Nanobody substitutions at the surface of the Veg protein

The target is the Veg protein from Bacillota, possibly a single domain of it. The site combines helical surface with exposed strand and adjoining loops, and the binder is a 125-residue nanobody.

Target sequence: MTIEKIKNNIDSKKGNNVKVIYNGSRNKKEEYEGIIKEVYNYIFIIKTDGNEVKSFSYRDVLTNTIELFFDKV

Starting nanobody: QVQLQESGGGLVQAGGSLRLSCAASGRTSSIKIEGWFRQAPGKEREFVATIFLRSGITYYTDSVKGRFTISRDNAKNTVYLQMNSLKPDDTAVYYCAADVLSIIYSEYGHYYDYWGQGTQVTVSS

This is the structural model for those sequences.
Amino acid sequence: MTIEKIKNNIDSKKGNNVKVIYNGSRNKKEEYEGIIKEVYNYIFIIKTDGNEVKSFSYRDVLTNTIELFFDKV
Amino acid sequence: QVQLQESGGGLVQAGGSLRLSCAASGRTSSIKIEGWFRQAPGKEREFVATIFLRSGITYYTDSVKGRFTISRDNAKNTVYLQMNSLKPDDTAVYYCAADVLSIIYSEYGHYYDYWGQGTQVTVSS
């Protein structure tokens, strides 16, 4: 189950720093750094280093809307 | 299923260069990330470099920044690792890895589904 695999991967990293690449429309890319703050059944929450709260679905990972990098702390 | 095959390893003097190749075959359209790991004798496998295939964004471990470059040729389904200014400490077996999730971990690579067989790089002083 690919969505469950994605959820489990993100849940295992709750509280960890993450680098997020957001692949927006018109080939626009945005990069964020933050923390996996909460993991819910359908979405997860990232609190950015700029104190913004962003929510994403696990489908956003499946479709490559976002790409995630977890560095060694 | 995806098959990965490394090539380009060998013996080189310190200060020299090598280019490793990782050719992917099979269901390659499912691959979202590719990377390189290395393992020196008596040490744990460590992250070297990775590339997100959609964004083209790359990450490197600190010890190789400025010396190694990861790149991809989409037409050949091949990822390269250009290794310049090689040091004896770079001596290791280098492994290509790939995964179908766009989630990269710099820890020891246990989150990647596909691995090559490895290619030996030996840097003599």
């Amino acid at each position: 189950m690919t969505i469950e695999k994605i959820k489990n991967n993100i849940d295992s990293k709750k509280g960890n720093n993450v680098k997020v690449i957001y692949n927006g429309s018109r080939n626009k890319k945005e990069e964020y750094e933050g923390i996996i703050k909460e993991v819910y059944n359908y979405i997860f929450i990232i609190k950015t280093d700029g104190n913004e709260v962003k929510s994403f679905s696990y489908r956003d990972v499946l479709t490559n809307t976002i790409e995630l990098f977890f560095d060694k702390v | 299923q995806v098959q990965l095959q490394e090539s380009g390893g060998g013996l080189v003097q310190a200060g020299g260069s090598l280019r490793l190749s990782c050719a992917a075959s099979g269901r390659t359209s499912s691959i979202k990330i590719e990377g390189w790991f290395r393992q020196a004798p008596g040490k744990e496998r460590e992250f070297v470099a990775t590339i997100f295939l959609r964004s083209g964004i790359t990450y490197y471990t600190d010890s190789v920044k400025g010396r190694f470059t990861i790149s991809r040729d989409n037409a050949k389904n091949t990822v390269y690792l250009q290794m310049n200014s090689l040091k004896p400490d770079d001596t290791a077996v280098y492994y290509c890895a790939a995964d179908v999730l766009s989630i990269i971990y710099s820890e020891y690579g246990h989150y990647y589904d596909y691995w090559g067989q490895g290619t030996q790089v030996t840097v003599s002083s």

Numbering is sequential along each chain, not by an antibody scheme. All structures are computed, as is every judgment of whether binding rises, falls or holds.

In the starting model, binder residues 102 to 106 in CDR3 run alongside target Leu68 to Phe70, forming backbone hydrogen bonds. CDR2 lies over target Ile21 and Glu67. Each step modifies the running best, initially this design.

The first step, Lys32Tyr/Phe52Leu/Ser102Asp/Tyr108Trp, is predicted to weaken binding sharply. No reliable pose emerges. Binder Lys32 in CDR1 had bonded to the backbone of target Leu62, and Ser102 lay against target Glu67. An aspartate there might be repelled, but the four changes cannot be separated.

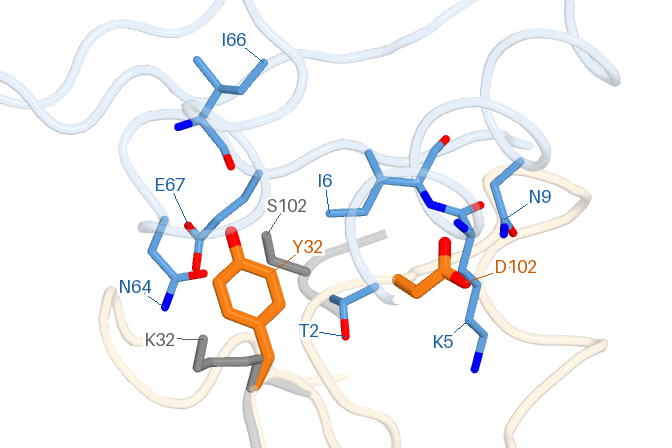
Ser102Asp and Lys32Tyr, overlaid on the earlier pose near target Asn64, Ile66 and Glu67, with old side chains gray, new ones orange and target residues blue. The close-ups each come from a single predicted structure, whose polar contacts are dashed; the text follows the consensus of the predictions, so the two can differ.

For Lys32Leu/Thr50Asp/Leu101Phe/Ser106Glu, the predicted effect is strongly negative, again without a dependable pose. Binder Thr50 had touched target Phe69 and Ser106 had bonded to target Asp71, so acids may be unwelcome beside this ring and this carboxylate.

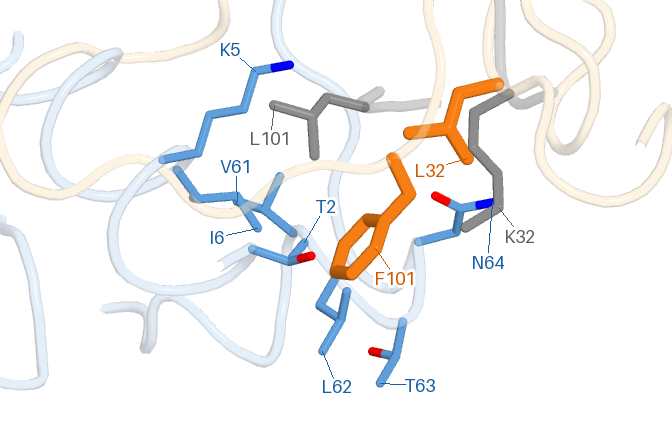
Leu101Phe and Lys32Leu, overlaid on the earlier pose near target Lys5, Ile6, Leu62 and Asn64.

Ile57Asn/Ser106Thr is predicted to strengthen binding and becomes the running best. In CDR2, Asn57 trades contact with target Ile21 and Glu31 for hydrogen bonds to Lys29 and Glu67, which suit an amide that both donates and accepts. Binder Thr106 keeps the serine's bonds and fits against target Asp71. Either could contribute. Elsewhere, binder Tyr111 reaches target Lys13, while Thr50 and Phe52 leave target Phe69.

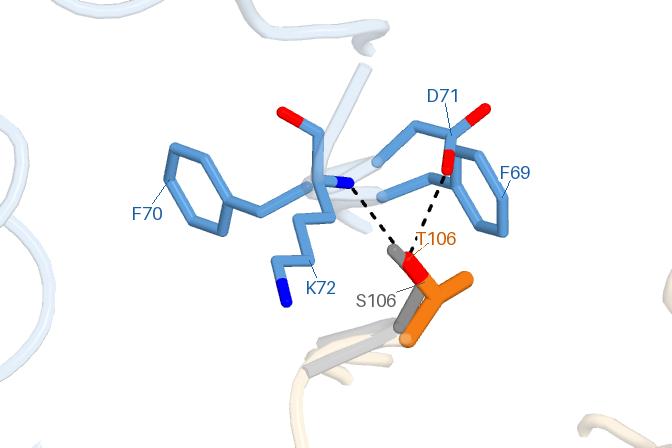
Ser106Thr beside target Phe69, Phe70, Asp71 and Lys72.

With Ser102Asn/Glu107Tyr, binding is predicted to weaken. Binder Asn102 bonds to the backbone of target Val61 but loses the serine's hydrogen bond to Asn64. Binder Tyr107 rests against target Asp71 and Lys72, giving up the glutamate's salt bridge to Lys13, a plausible cost.

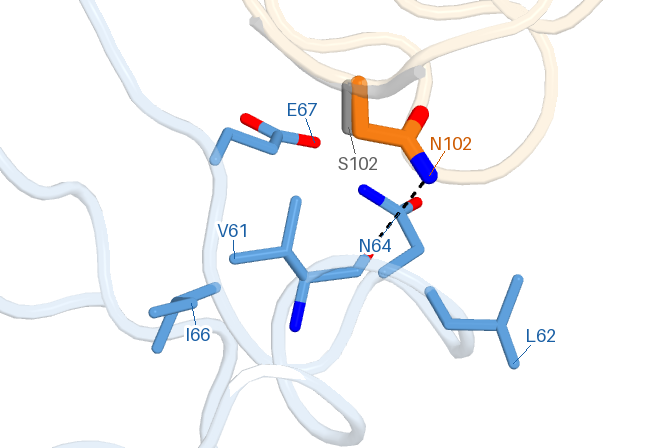
Ser102Asn among target Val61, Asn64 and Glu67.

Ser55Tyr/Glu107Tyr has a large negative predicted effect. It removes the side chains that bonded to target Glu67 and Lys13, respectively, and the pose is too uncertain to show where the rings go.

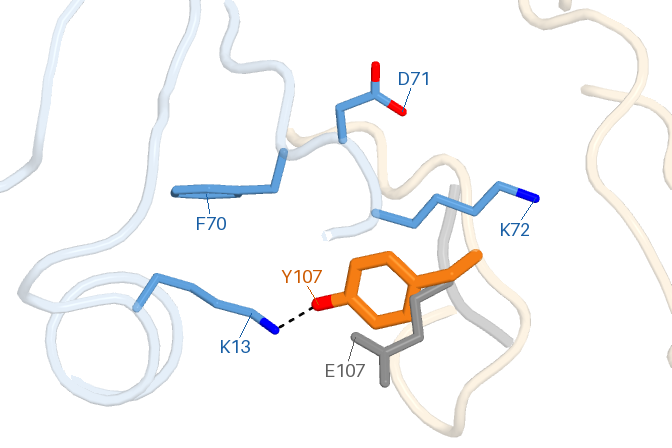
Glu107Tyr near target Lys13, Asp71 and Lys72.

Tyr105Asp alone is predicted to weaken binding. The binder's tyrosine bonded to target Asn9 and covered Lys13 and Phe70, whereas aspartate makes only a salt bridge to Lys13. With binder Glu107 already paired to that lysine, a second acid may not repay the lost ring.

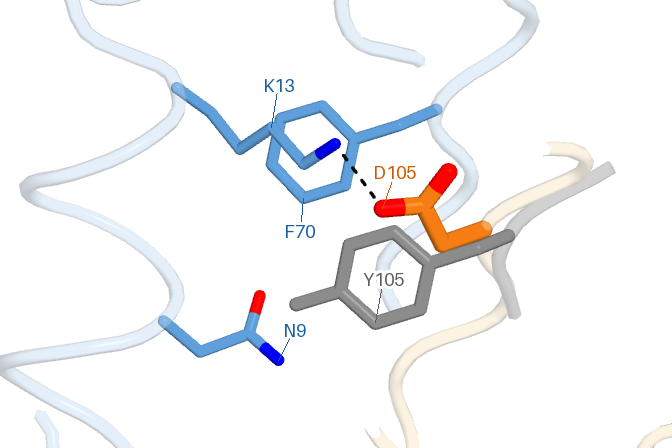
Tyr105Asp facing target Asn9, Lys13 and Phe70.

The predicted effect of Phe52Met/Leu101Val/Tyr111Leu/Asp113Ala is strongly negative, and no trustworthy pose results. Three substitutions shrink side chains that touched target Glu67, Lys5, Ile6 and Lys13, and the fourth removes a salt bridge to Lys5. The losses may add up.

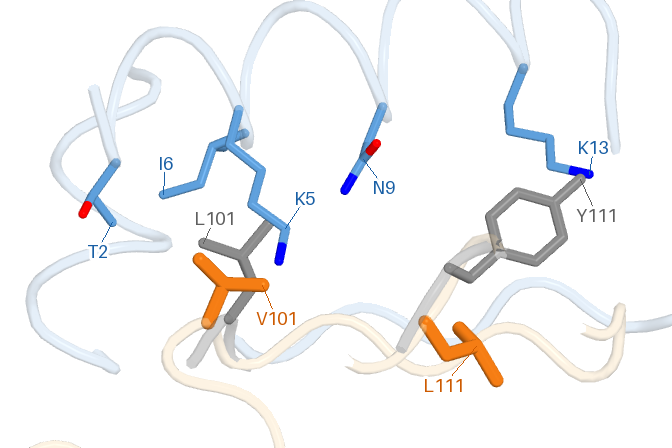
Leu101Val and Tyr111Leu near target Lys5, Ile6, Asn9 and Lys13.

Phe52Tyr/Asn57Ser/Tyr105Arg/Tyr111Phe is predicted to weaken binding greatly. Binder Tyr52 gains bonds to the target backbone at Leu68 and Phe69, but Ser57 loses target Glu67 and Phe111 only grazes target Asn9. Binder Arg105 bonds to target Asn9 and Ser12 while bringing positive charge close to Lys13, a likely penalty.

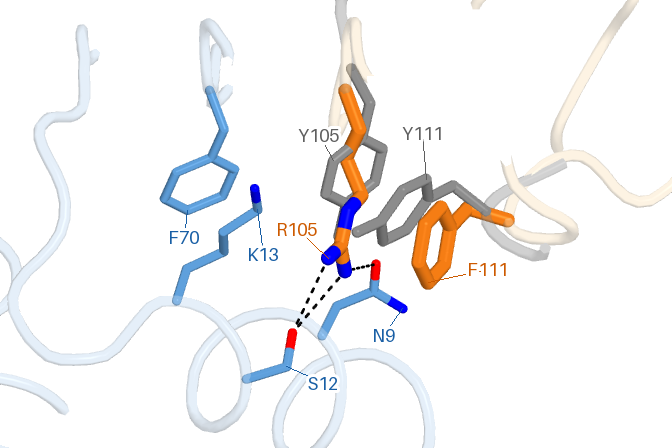
Tyr105Arg and Tyr111Phe beside target Asn9, Ser12 and Lys13.

For Ser102Val/Ile104Val/Tyr105Asp/Tyr111Phe, the predicted effect is also heavily negative. Both valines preserve the backbone pairing, but binder Val102 cannot hydrogen bond to target Asn64. Binder Asp105 again replaces broad contact with a salt bridge, and Phe111 slips off target Lys13. Backbone pairing alone appears insufficient.

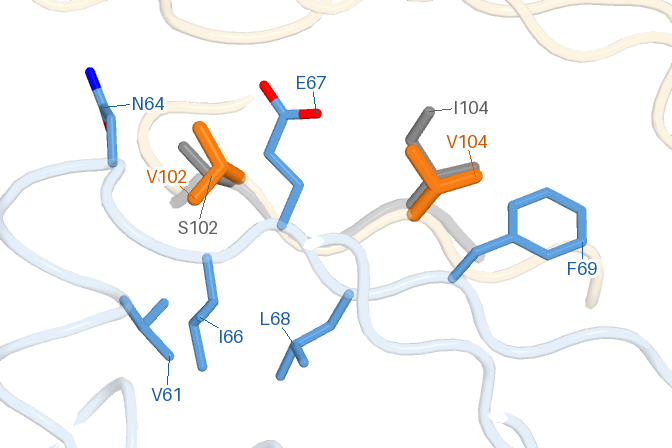
Ser102Val and Ile104Val along target Asn64, Glu67, Leu68 and Phe69.

Phe52Met/Glu107Tyr is predicted to weaken binding substantially. Binder Met52 still touches target Glu67, and Tyr107 spreads across target Phe70 to Val73, with a hydrogen bond to Lys13 replacing the salt bridge. Binder Thr106 loses its bond to target Lys72 and Tyr111 leaves Lys13, so the ring may gain contact at its neighbors' expense.

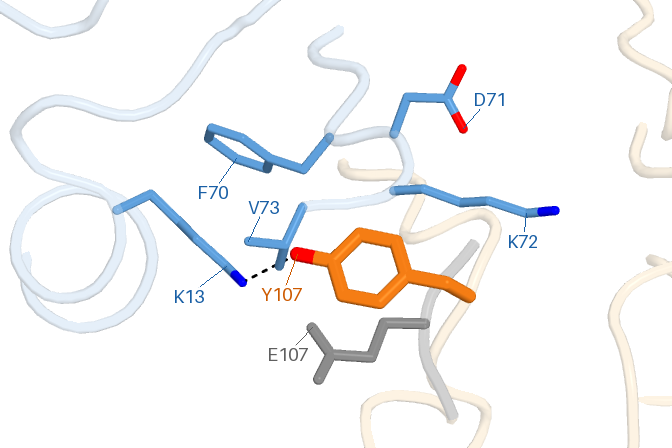
Glu107Tyr against target Lys13 and Phe70 through Val73.

Ser55Tyr/Leu101Lys has a strongly negative predicted effect and yields no settled pose. The serine's bond to target Glu67 is removed, and lysine replaces a leucine lying against target Lys5 and Ile6. Which change matters is unresolved.

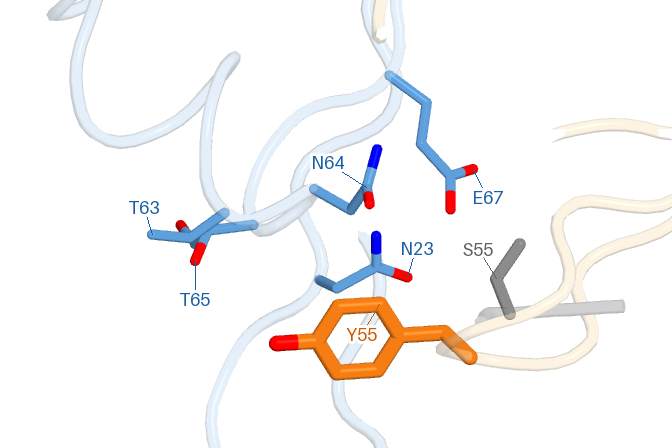
Ser55Tyr near target Asn23, Asn64 and Glu67.

Ser55Tyr/Ser102Asn/Tyr105Asp/Glu107Tyr is predicted to strengthen binding, and all four are carried forward, although each appeared in an earlier losing variant. Binder Tyr55 leaves target Glu67 for Asn23 and Asn64, while Asn102 bonds to both Asn64 and the Val61 backbone. Binder Asp105 takes over the salt bridge to target Lys13 as Tyr107 lies against Lys72. Exchanging the acid and the ring may work because it leaves one acidic partner for Lys13, though that pair is not tested alone.

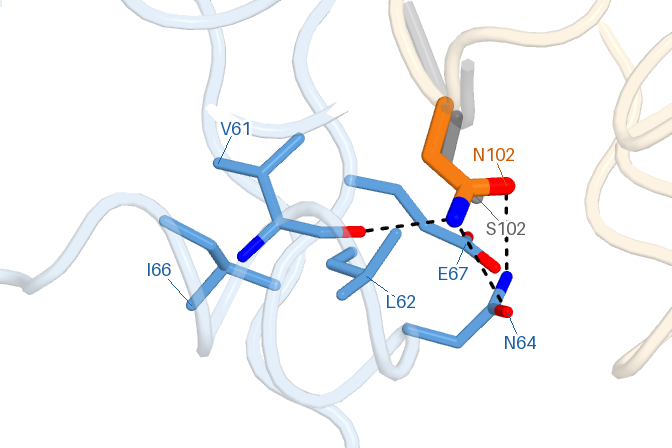
Ser102Asn beside target Val61, Leu62 and Asn64.

Phe52Met on its own is predicted to weaken binding. Contact with target Glu67 persists, but binder Asn102 loses its backbone bond to target Leu68, and Tyr59 leaves target Lys19. Although binder Ile103 gains contacts, the result suggests that the rigid ring helps hold the neighboring loops in place.

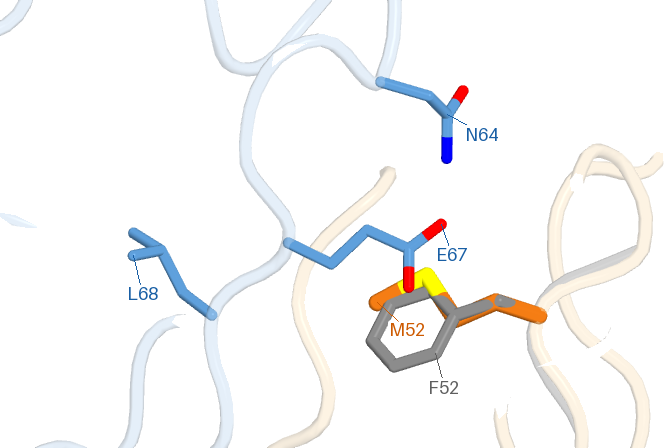
Phe52Met near target Asn64, Glu67 and Leu68.

For Ile103Tyr/Thr106Leu, the predicted effect is severely negative, with no credible pose. Binder Ile103 had nestled among target Asn9, Val61, Leu68 and Phe70, where tyrosine may be too bulky. Leucine at 106 also lacks a hydroxyl to offer target Asp71.

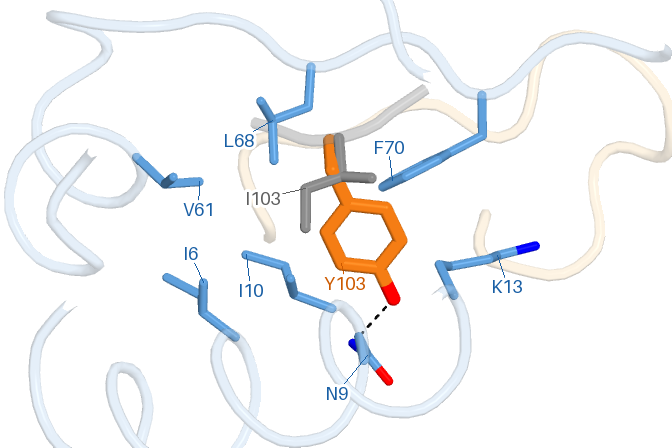
Ile103Tyr amid target Ile6, Val61, Leu68 and Phe70.

Thr50Ala is predicted to strengthen binding and joins the running best. Neither side chain at this CDR2 position touches the target consistently here, so the contacts do not explain the gain.

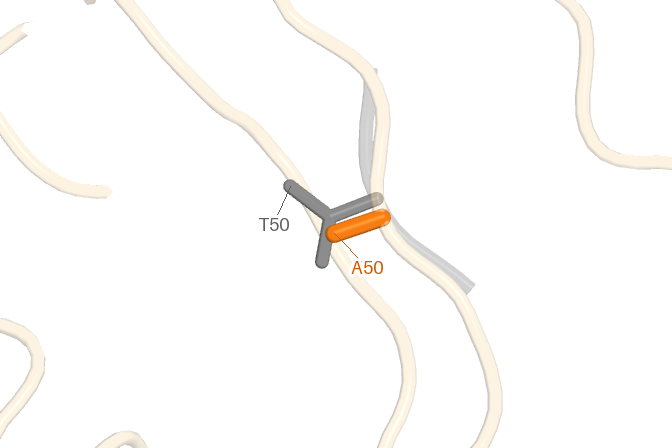
Thr50Ala, with no target residue close enough to draw.

Phe52Arg/Leu101Asp is predicted to weaken binding drastically, leaving the pose undetermined. The new charges look complementary to target Glu67 and Lys5, but they cost the binder's ring at 52 and the leucine's nonpolar contact with target Lys5, Ile6 and Asn9.

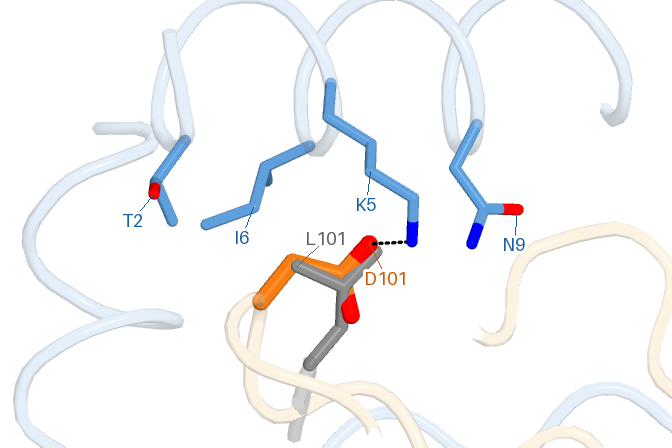
Leu101Asp near target Lys5, Ile6 and Asn9.

Reverting two positions with Thr106Ser/Tyr107Glu has a negative predicted effect. Binder Ser106 keeps the hydrogen bonds but fits less closely against target Asp71. Binder Glu107 gives up the ring's contact with target Lys72 for a salt bridge to Lys13, possibly redundant with Asp105 present.

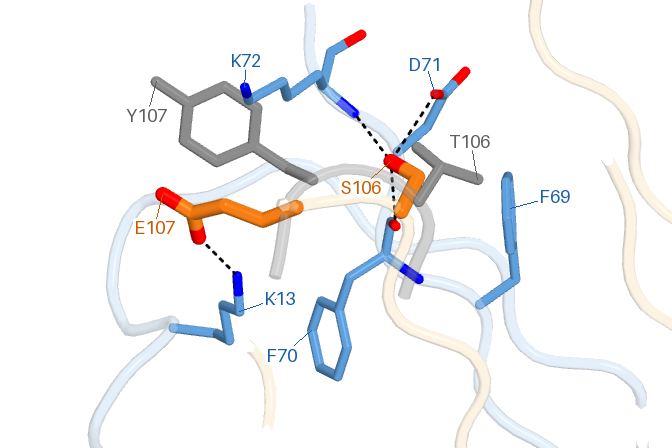
Thr106Ser and Tyr107Glu beside target Lys13, Asp71 and Lys72.

Glu34Met/Leu101Lys is predicted to strengthen binding, and both are kept. Position 34 in CDR1 has no lasting target contact before or after. Binder Lys101 retains the leucine's contacts with target Lys5, Ile6 and Asn9, presumably through its long hydrocarbon stem. Binder Asn57 gains target Ile21, and Ile103 gains target Ile6 and Val61. Neither substitution can be credited individually.

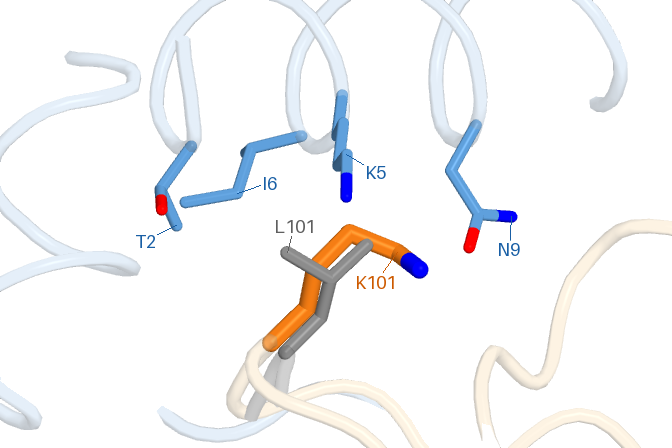
Leu101Lys against target Lys5, Ile6 and Asn9.

This design is the overall best and is predicted to bind far more strongly than the start, with a confidently modelled interface. It carries Glu34Met/Thr50Ala/Ser55Tyr/Ile57Asn/Leu101Lys/Ser102Asn/Tyr105Asp/Ser106Thr/Glu107Tyr.

Final nanobody: QVQLQESGGGLVQAGGSLRLSCAASGRTSSIKIMGWFRQAPGKEREFVAAIFLRYGNTYYTDSVKGRFTISRDNAKNTVYLQMNSLKPDDTAVYYCAADVKNIIDTYYGHYYDYWGQGTQVTVSS

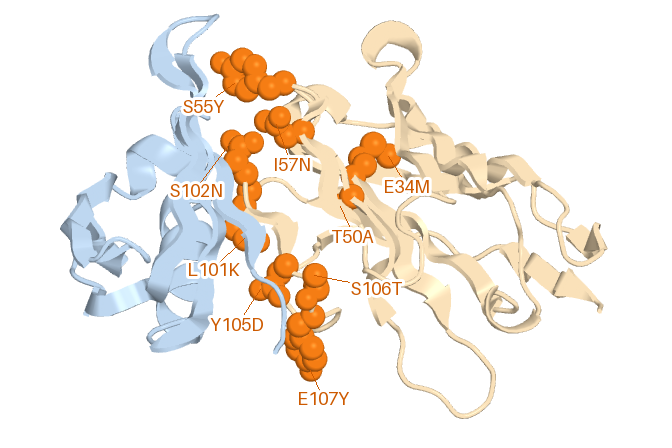
The final complex, with the target pale blue, the binder pale orange and side chains that differ from the start as orange spheres.

The predictions favor a CDR3 whose backbone pairs with target Leu68 and Phe70. Along it, they favor a long side chain at 101 against the target helix, a small polar one at 102 by Val61 and Asn64, isoleucines at 103 and 104 on the hydrophobic patch, and threonine at 106 by Asp71. Target Lys13 appears best served by one acid, Asp105, paired with Tyr107. Binder Tyr111 lies against that lysine too, while Asp113 pairs with target Lys5. Outside CDR3, the favored design has alanine at 50, rings at 52 and 55, an amide at 57 for target Lys29 and Glu67, and Phe47 and Tyr59 against target Phe69.

The predictions argue against methionine at 52 and, less certainly because they come in groups, against acids at 101, 102 and 106, bulk at 103 and arginine beside target Lys13. They also favor judging neighboring substitutions together, since one that loses in one combination can belong to a gain in another.